Side-chain replacements in a nanobody against MutT

The site on the target, DNA mismatch repair protein MutT, poses a problem of mixed chemistry. Its strands and loops set leucines, prolines and phenylalanines beside glutamates and arginines, so a binder has to cover nonpolar surface while leaving charged groups with water or a partner. All structures and outcomes here are computed predictions rather than measurements, and real binding may differ.

The target sequence is: MVTERRRAARVLLLDGEDRLLLLRGTDPATPGVDWWITPGGGLEPGESTGEAALRELAEETGLREIELGPVVAYDTVAFSFQGRRYEQEQCFHLARVLGAGAGVEPVVGSGLGYGTGSGAGSGFGTGSGFGTGPGFGTGSDSPGGADEPEEHALLLTAKWWTVRELMATRETVYPSGLGEFLEQLLTDGPPVLPVRLSGGV

The starting nanobody sequence is: EVQLVESGGGLVQPGRSLTLSCAASGFTVSFSTMGWYRQAPGKQRELVAAIMGSSTDYADSVKGRFTISRDNAKNSIYLQMNSLRPEDTALYYCARIILTAPGESVVWGQGTQVTVSS

Co-folded model of the target and the binder:
């Protein structure tokens, strides 16, 4: 069953202490139910996955001094939000905070929508024209972007999570298996090919 | 301190091959977007090839002839240049491409000269 199809880019953002940034969110339709999720969101028309990842991170947290890394994972998730049902293909870019970075405090909701993904910067360096969104998430041709204002269901707070915390928590964290994946990523480095994660169905 | 040190440039005849090397220090190449740029006399510096994770991309003028690769154990990238043409003559730069919102910045090596002439 398919209702609304979306493509999204997510960010596995690490600080200098190898902690992962997650954002706590809620849905007004289910008060009192919270979850933790990576920064990210839907691609805008013409946007690469890297452009979307950086834009969404800045919009959601105000963090801009971030080195974007490779896509390391992807999944397909199905969910309902504010009365609509979605099927979303998403990829996960690895990223790191630049500079002294450990303990950098995001400001949830501080970055207003900012058209960095318009293509005006042409991606890599000065005017090369190379795409920055390899393989996954190159659906810049996807016309049906359901970019809804999420004002009332916006993110509540942010937290830097250790692998140990992710493995031990009883709180709902998306995607499932994130602690185990992060542990492998930190031990072995980026995989040769992006890994399919178990997302919600 | 981030450093990029290129080697392997030289004078070659058209149709021949050359391999450029870039040794990196101060960061991990497998985590970063890496690339090769070139600048011919009187021209703008242009991206030739880039590698990020398992993905590579190339300028149209070099597709099928040049191959970028990475050796994580040596923290190095390479550019294999085959079927060289006189228009490939340029100063070739190794680069770390740092993609941030909203822009990007590039850390350059010193460059290595490739000259293709009969």
């Amino acid at each position: 069953m398919v209702t609304e199809r979306r493509r999204a880019a997510r960010v596995l953002l690490l600080d200098g202490e190898d902690r992962l940034l997650l954002l706590r969110g809620t849905d007004p339709a289910t008060p009192g139910v919270d979850w933790w999720i990576t920064p990210g969101g839907g691609l805008e028309p013409g946007e690469s996955t890297g452009e979307a990842a950086l834009r969404e991170l800045a919009e959601e947290t105000g963090l801009r001094e971030i080195e974007l890394g490779p896509v390391v994972a992807y999944d397909t998730v199905a969910f309902s939000f504010q009365g609509r049902r979605y099927e979303q293909e998403q990829c996960f870019h690895l990223a790191r905070v630049l500079g002294a970075g450990a303990g950098v405090e995001p400001v949830v909701g501080s970055g207003l929508g900012y058209g960095t993904g318009s293509g005006a910067g042409s991606g890599f360096g000065t005017g090369s024209g190379f795409g920055t969104g390899p393989g996954f998430g190159t659906g810049s041709d996807s016309p049906g972007g359901a970019d809804e204002p999420e004002e009332h269901a916006l993110l509540l707070t942010a937290k830097w999570w250790t692998v140990r915390e992710l493995m031990a928590t009883r709180e709902t964290v998306y995607p499932s298996g994130l602690g185990e994946f992060l542990e492998q990523l930190l031990t072995d480095g980026p995989p040769v090919l992006p890994v399919r994660l178990s997302g919600g169905v | 301190e981030v450093q990029l040190v290129e080697s392997g440039g030289g004078l070659v005849q058209p149709g021949r091959s050359l391999t450029l090397s870039c040794a990196a220090s101060g960061f991990t190449v497998s985590f970063s977007t890496m690339g090769w740029y070139r600048q011919a006399p009187g021209k703008q510096r242009e991206l030739v090839a880039a590698i990020m994770g398992s993905s590579t991309d190339y300028a149209d003028s070099v597709k099928g002839r040049f191959t970028i690769s990475r050796d994580n154990a040596k923290n190095s990238i390479y550019l294999q240049m085959n079927s060289l043409r006189p228009e490939d003559t340029a100063l070739y730069y190794c680069a770390r491409i740092i993609l941030t919102a909203p822009g990007e910045s590039v850390v350059w090596g010193q460059g290595t000269q490739v000259t293709v002439s009969s």

Numbering runs sequentially along each chain, without an antibody scheme. In the starting design, CDR1 lies against target Leu94 and Arg96, CDR2 against target Gly69, Pro70 and Phe130, and CDR3 along the target stretch from Arg64 to Leu68. Each mutant carries one replacement and is compared with the baseline, the best design so far.

Binder Arg96, in CDR3, forms a salt bridge with target Glu67. Following Arg96 to Lys, predicted affinity is maintained, and the baseline stays as it is. Lysine keeps the bridge, which suggests that either positive side chain can serve. Elsewhere, binder Ser30 gains contact with target Pro190, while binder Ser32 loses its hydrogen bond to target Glu67 and binder Ala50 leaves target Phe130.

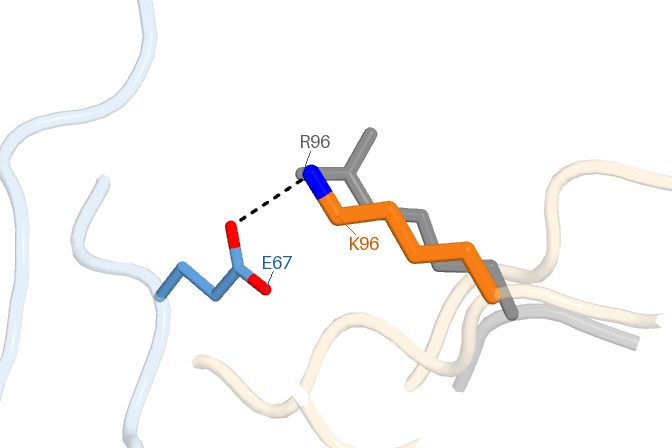
Binder Arg96 to Lys beside target Glu67, with the old side chain gray, the new one orange and the target's residues blue. Throughout, dashed lines are the polar contacts of just the one model drawn; only those that persist from model to model count as bonds in the text.

Binder Ala50, in CDR2, rests on target Phe130. Introduced into the baseline, Ala50 to Phe produces a predicted loss in binding, and alanine stays. The mutant cannot be placed reliably on the target; a ring may be too bulky where a methyl group already makes contact.

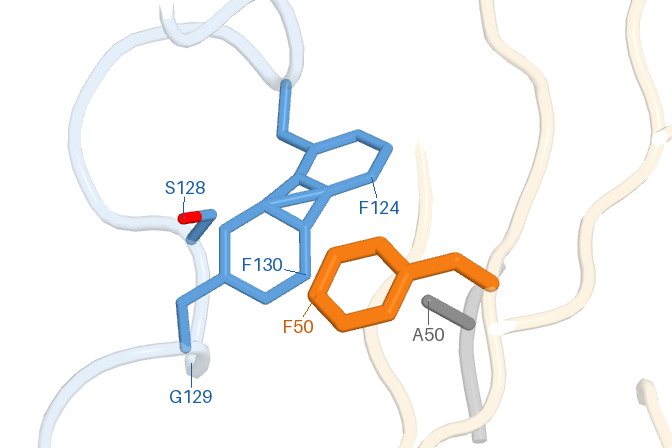
Binder Ala50 to Phe, with target Phe124, Ser128, Gly129 and Phe130.

Binder Met52, also in CDR2, lies over target Gly69 and Pro70. Met52 to Asp gives a modelled affinity that is severely compromised, and is set aside. No dependable binding geometry emerges. Aspartate probably loses methionine's nonpolar reach and brings a charge to a surface that cannot compensate for lost water.

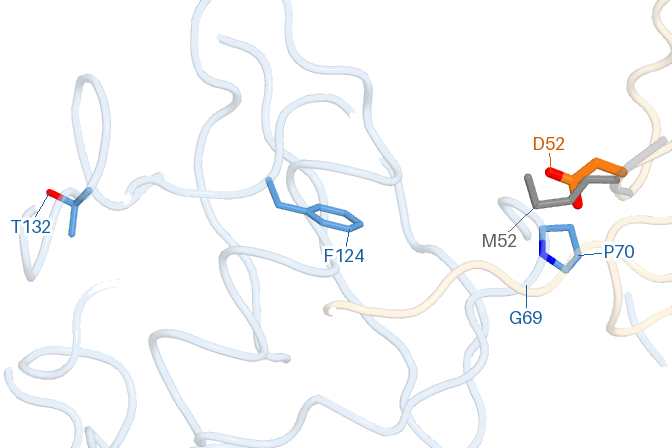
Binder Met52 to Asp, with target Gly69, Pro70, Phe124 and Thr132.

Binder Ile97 to Arg alters a CDR3 residue that has no consistent contact with the target. The predicted change in binding is a decrease, so isoleucine remains. The mutant's placement is uncertain and contacts do not explain the loss, though isoleucine might help support the loop's shape.

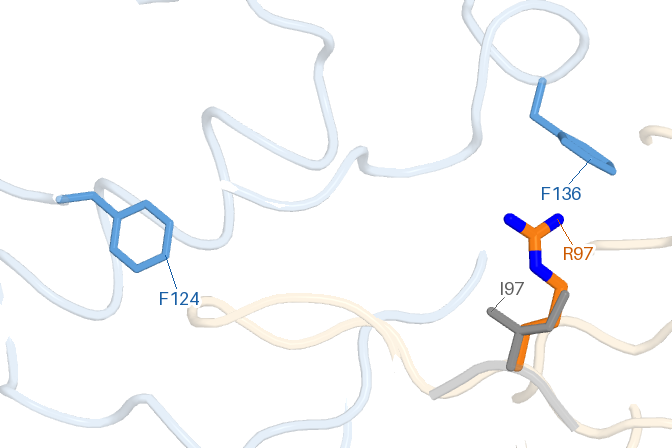
Binder Ile97 to Arg, with target Phe124 and Phe136.

Binder Met52 to Lys returns to the residue covering target Gly69 and Pro70. With lysine in place, expected binding is far weaker than for the baseline, and methionine is kept. The complex is again poorly defined. Since a short acid and a long base both fare badly, the likely problem is burying a charge of either sign.

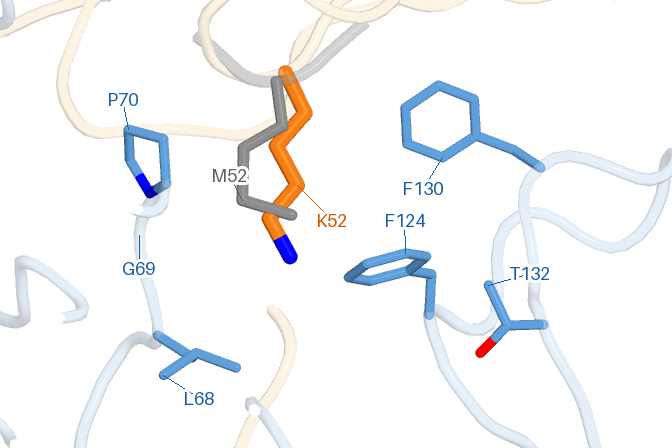
Binder Met52 to Lys, with target Leu68, Gly69, Pro70, Phe124 and Phe130.

Binder Phe31, in CDR1, sits against target Leu94 and Arg96. Following Phe31 to Leu, computed affinity decreases, and the baseline is unchanged. The new contacts cannot be read with confidence. Leucine is still hydrophobic, so the loss suggests that the ring's size or flat face matters.

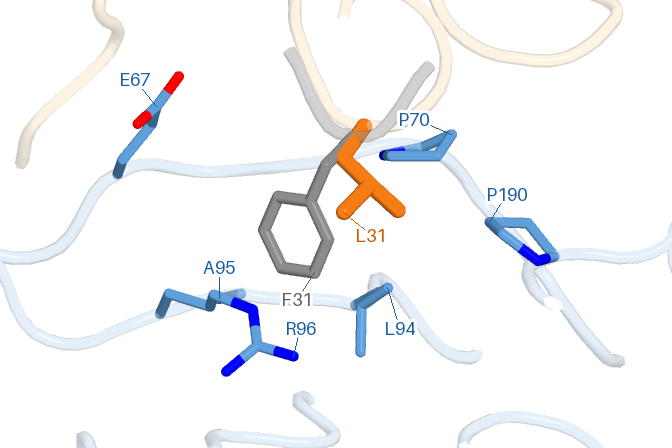
Binder Phe31 to Leu, with target Pro70, Leu94, Arg96 and Pro190.

Binder Thr100, in CDR3, touches target Ile66. Thr100 to Glu produces a large predicted loss in binding and is not carried forward. The mutant finds no convincing orientation. Glutamate may be too long for this spot, and nearby target Glu65 and Glu67 could repel it.

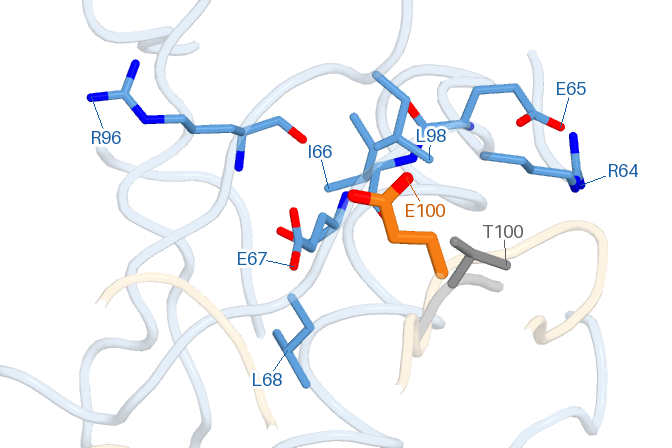
Binder Thr100 to Glu, laid onto the earlier design's pose, with target Arg64, Glu65, Ile66 and Glu67.

Binder Phe31 to Glu exchanges the ring on target Leu94 and Arg96 for an acid. The resulting affinity is predicted to be much lower, and the replacement is dropped. No trustworthy complex is available to inspect. Glutamate could in principle pair with the target arginine, but, as the leucine mutant also suggests, broad packing appears to count for more.

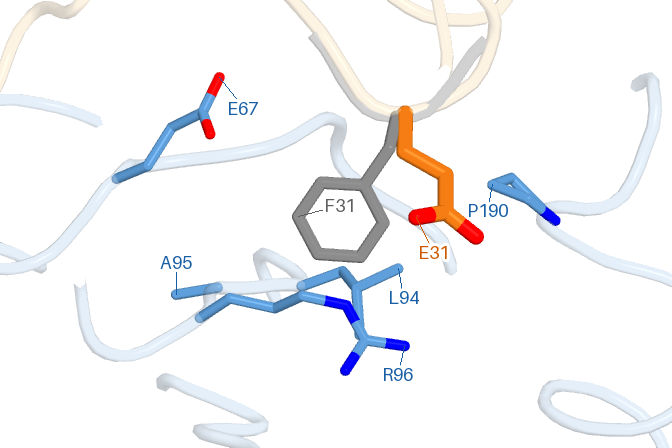
Binder Phe31 to Glu, laid onto the earlier design's pose, with target Glu67, Leu94, Arg96 and Pro190.

Binder Phe31 to Trp puts a larger ring at the same contact with target Leu94 and Arg96. The computed change in binding is an increase, and this mutant becomes the baseline. Tryptophan keeps both partners and also reaches target Leu14, Gly189 and Pro190. A wider aromatic face probably covers more of this patch, consistent with the losses for leucine and glutamate, although the binder also shifts on the target and that may contribute.

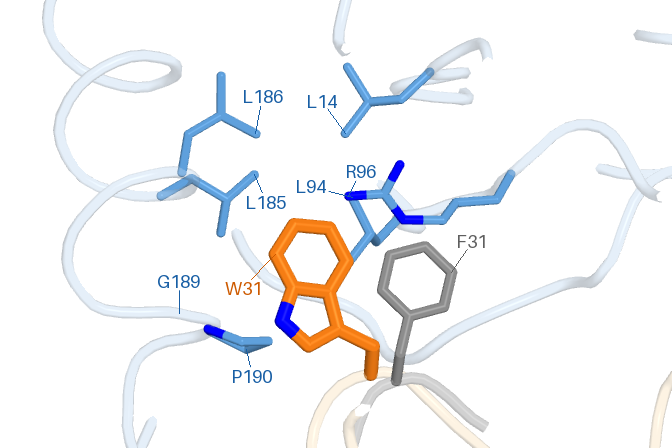
Binder Phe31 to Trp, with target Leu14, Leu94, Arg96, Gly189 and Pro190.

In this baseline, binder Leu99 of CDR3 makes a backbone-to-backbone hydrogen bond with target Leu68 and nestles against target Leu68, Phe124 and Phe130. With Leu99 to Tyr in place, modelled binding is about the same, and leucine is retained. Tyrosine preserves the hydrogen bond and the packing at target Leu68 but loses both phenylalanines. The Leu68 interaction, partly independent of the side chain, may be what matters most here.

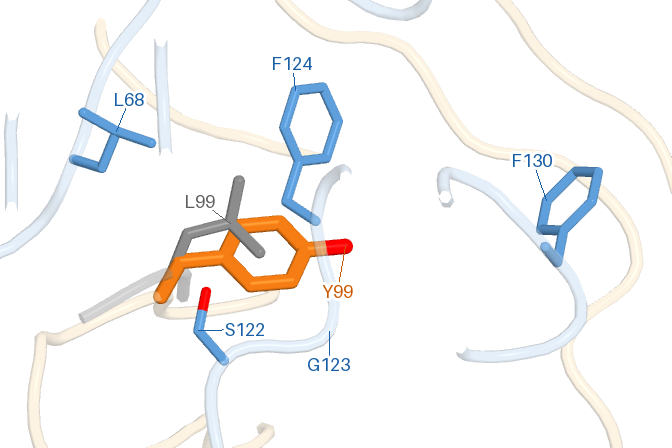
Binder Leu99 to Tyr, with target Leu68, Phe124 and Phe130.

Binder Thr100 to Leu places a larger, nonpolar side chain at the contact with target Ile66. Predicted affinity decreases sharply relative to the baseline, so threonine stays. The mutant's position on the target is unresolved. As both leucine and glutamate are costly, charge alone is an unlikely explanation; the position may need threonine's compact, branched shape or its hydroxyl.

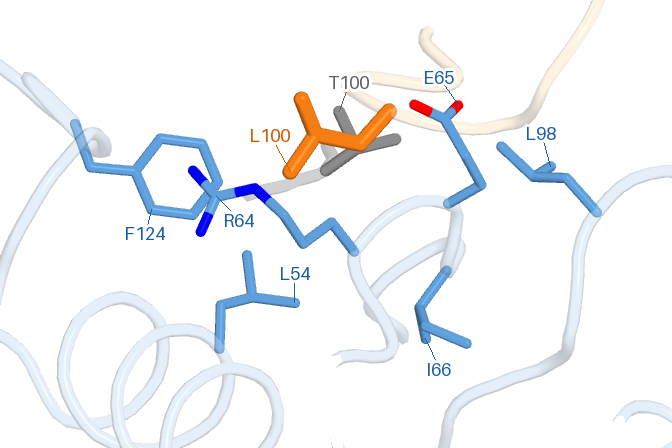
Binder Thr100 to Leu, laid onto the earlier design's pose, with target Leu54, Arg64, Glu65 and Ile66.

Binder Pro102, in CDR3, leans on target Arg64. Introduced into the baseline, Pro102 to Ser produces a large predicted gain in binding, and is carried forward alongside Trp31. Serine only grazes target Arg64 and Glu65, while binder Ser30 gains contact with target Pro190. The local contacts do not account for so large an effect. Removing proline's backbone constraint may let the loop, and with it the binder, settle more favorably.

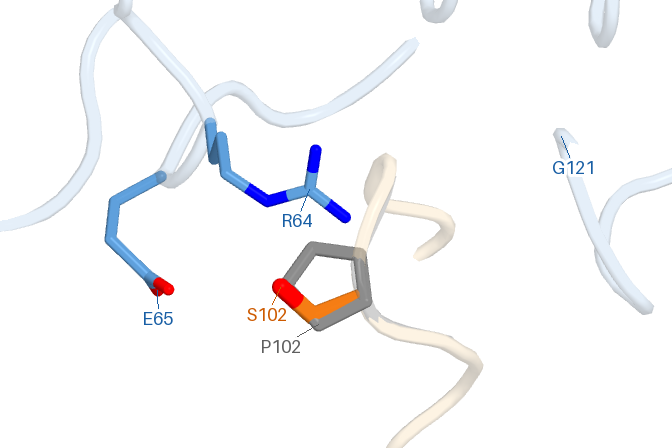
Binder Pro102 to Ser, with target Arg64, Glu65 and Gly121.

The neighboring binder Ala101 sits against target Arg64. Ala101 to Ser gives a reduced expected affinity, and alanine is kept. Serine makes only glancing contact with target Leu54 and Arg64, and binder Ser30 loses target Pro190. The hydroxyl plausibly disturbs a close fit that suits a plain methyl group.

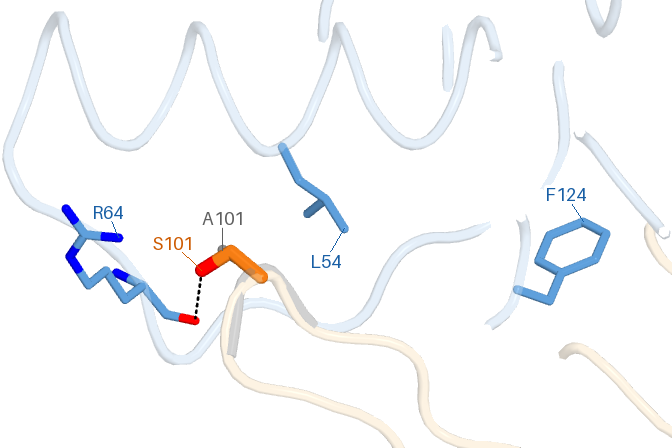
Binder Ala101 to Ser, with target Leu54, Arg64 and Phe124.

Binder Glu104 to Thr removes a CDR3 charge that just brushes target Phe124, Gly125 and Ser128. Essentially no change in binding is predicted, and the baseline stands. Threonine retains only a faint contact with target Gly125, so neither side chain seems to contribute much.

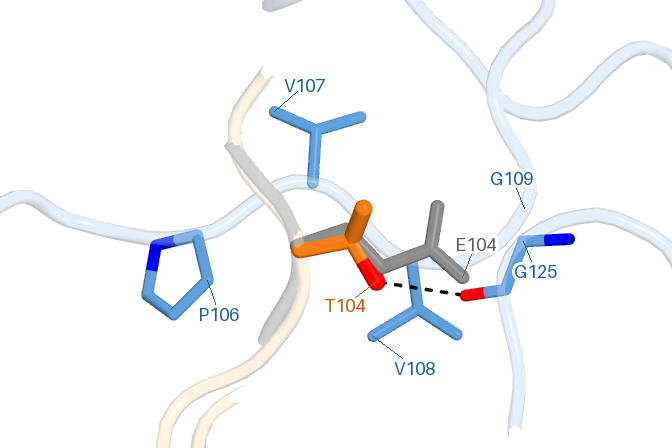
Binder Glu104 to Thr, with the old binder laid onto the new pose, near target Pro106, Val107, Val108, Gly109 and Gly125.

Binder Ser55, in CDR2, lightly touches target Phe130. With Ser55 to Ala in place, computed binding is about the same as for the baseline, and serine remains. Alanine has no persistent target contact, which suggests a peripheral position where the hydroxyl is dispensable.

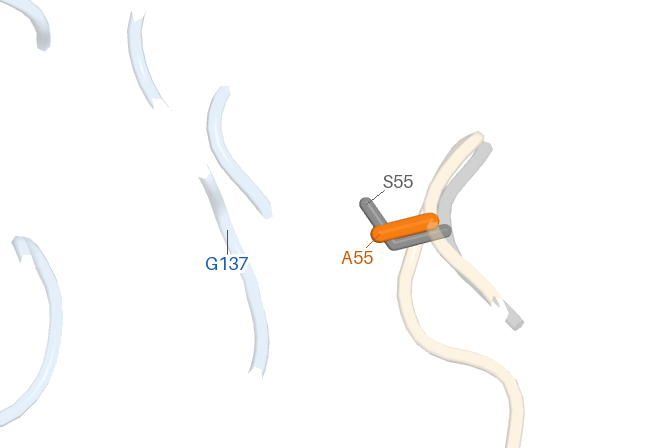
Binder Ser55 to Ala, with target Gly137.

The best design overall combines Phe31 to Trp with Pro102 to Ser. Its predicted binding is far better than that of the starting design, and its interface is modelled with moderate confidence.

Its sequence is: EVQLVESGGGLVQPGRSLTLSCAASGFTVSWSTMGWYRQAPGKQRELVAAIMGSSTDYADSVKGRFTISRDNAKNSIYLQMNSLRPEDTALYYCARIILTASGESVVWGQGTQVTVSS

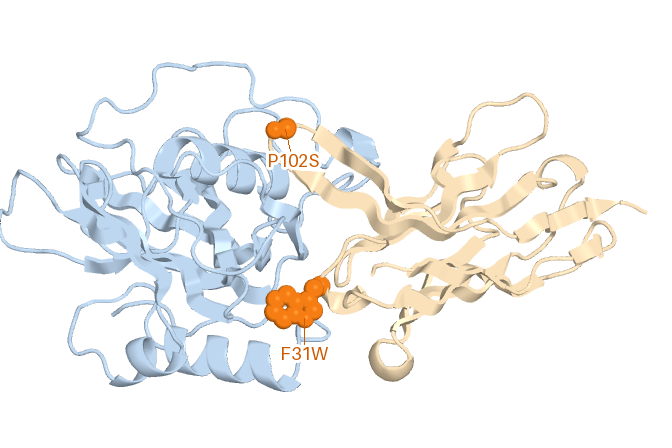
The whole final complex, with the target pale blue, the binder pale orange and the side chains that differ from the start as orange spheres.

The predictions favor a broad aromatic side chain at binder position 31, with tryptophan the best of those tried. In the final complex it covers target Leu14, Leu94, Arg96 and Pro190, with binder Ser30 also meeting that proline. They favor an uncharged, nonpolar residue such as methionine at binder position 52, over target Gly69, Pro70 and Phe130, and a small one at binder position 50. Either arginine or lysine at binder position 96 supplies the salt bridge to target Glu67. Binder Ile98 lies against target Glu67 and Leu98, though it is untested, and binder position 99 pairs its backbone with target Leu68 as either leucine or tyrosine.

Further along the binder's CDR3, the predictions favor compact residues: threonine at 100, alanine at 101, and serine over proline at 102. Binder Ile97 and Thr100 appear worth keeping even though neither is among the final design's steady contacts, whereas binder positions 55 and 104 tolerate the replacements tried. The binder changes to avoid, on predicted binding, are a charge at 52, leucine or an acid at 31, added bulk at 50 or 100, arginine at 97 and a hydroxyl at 101.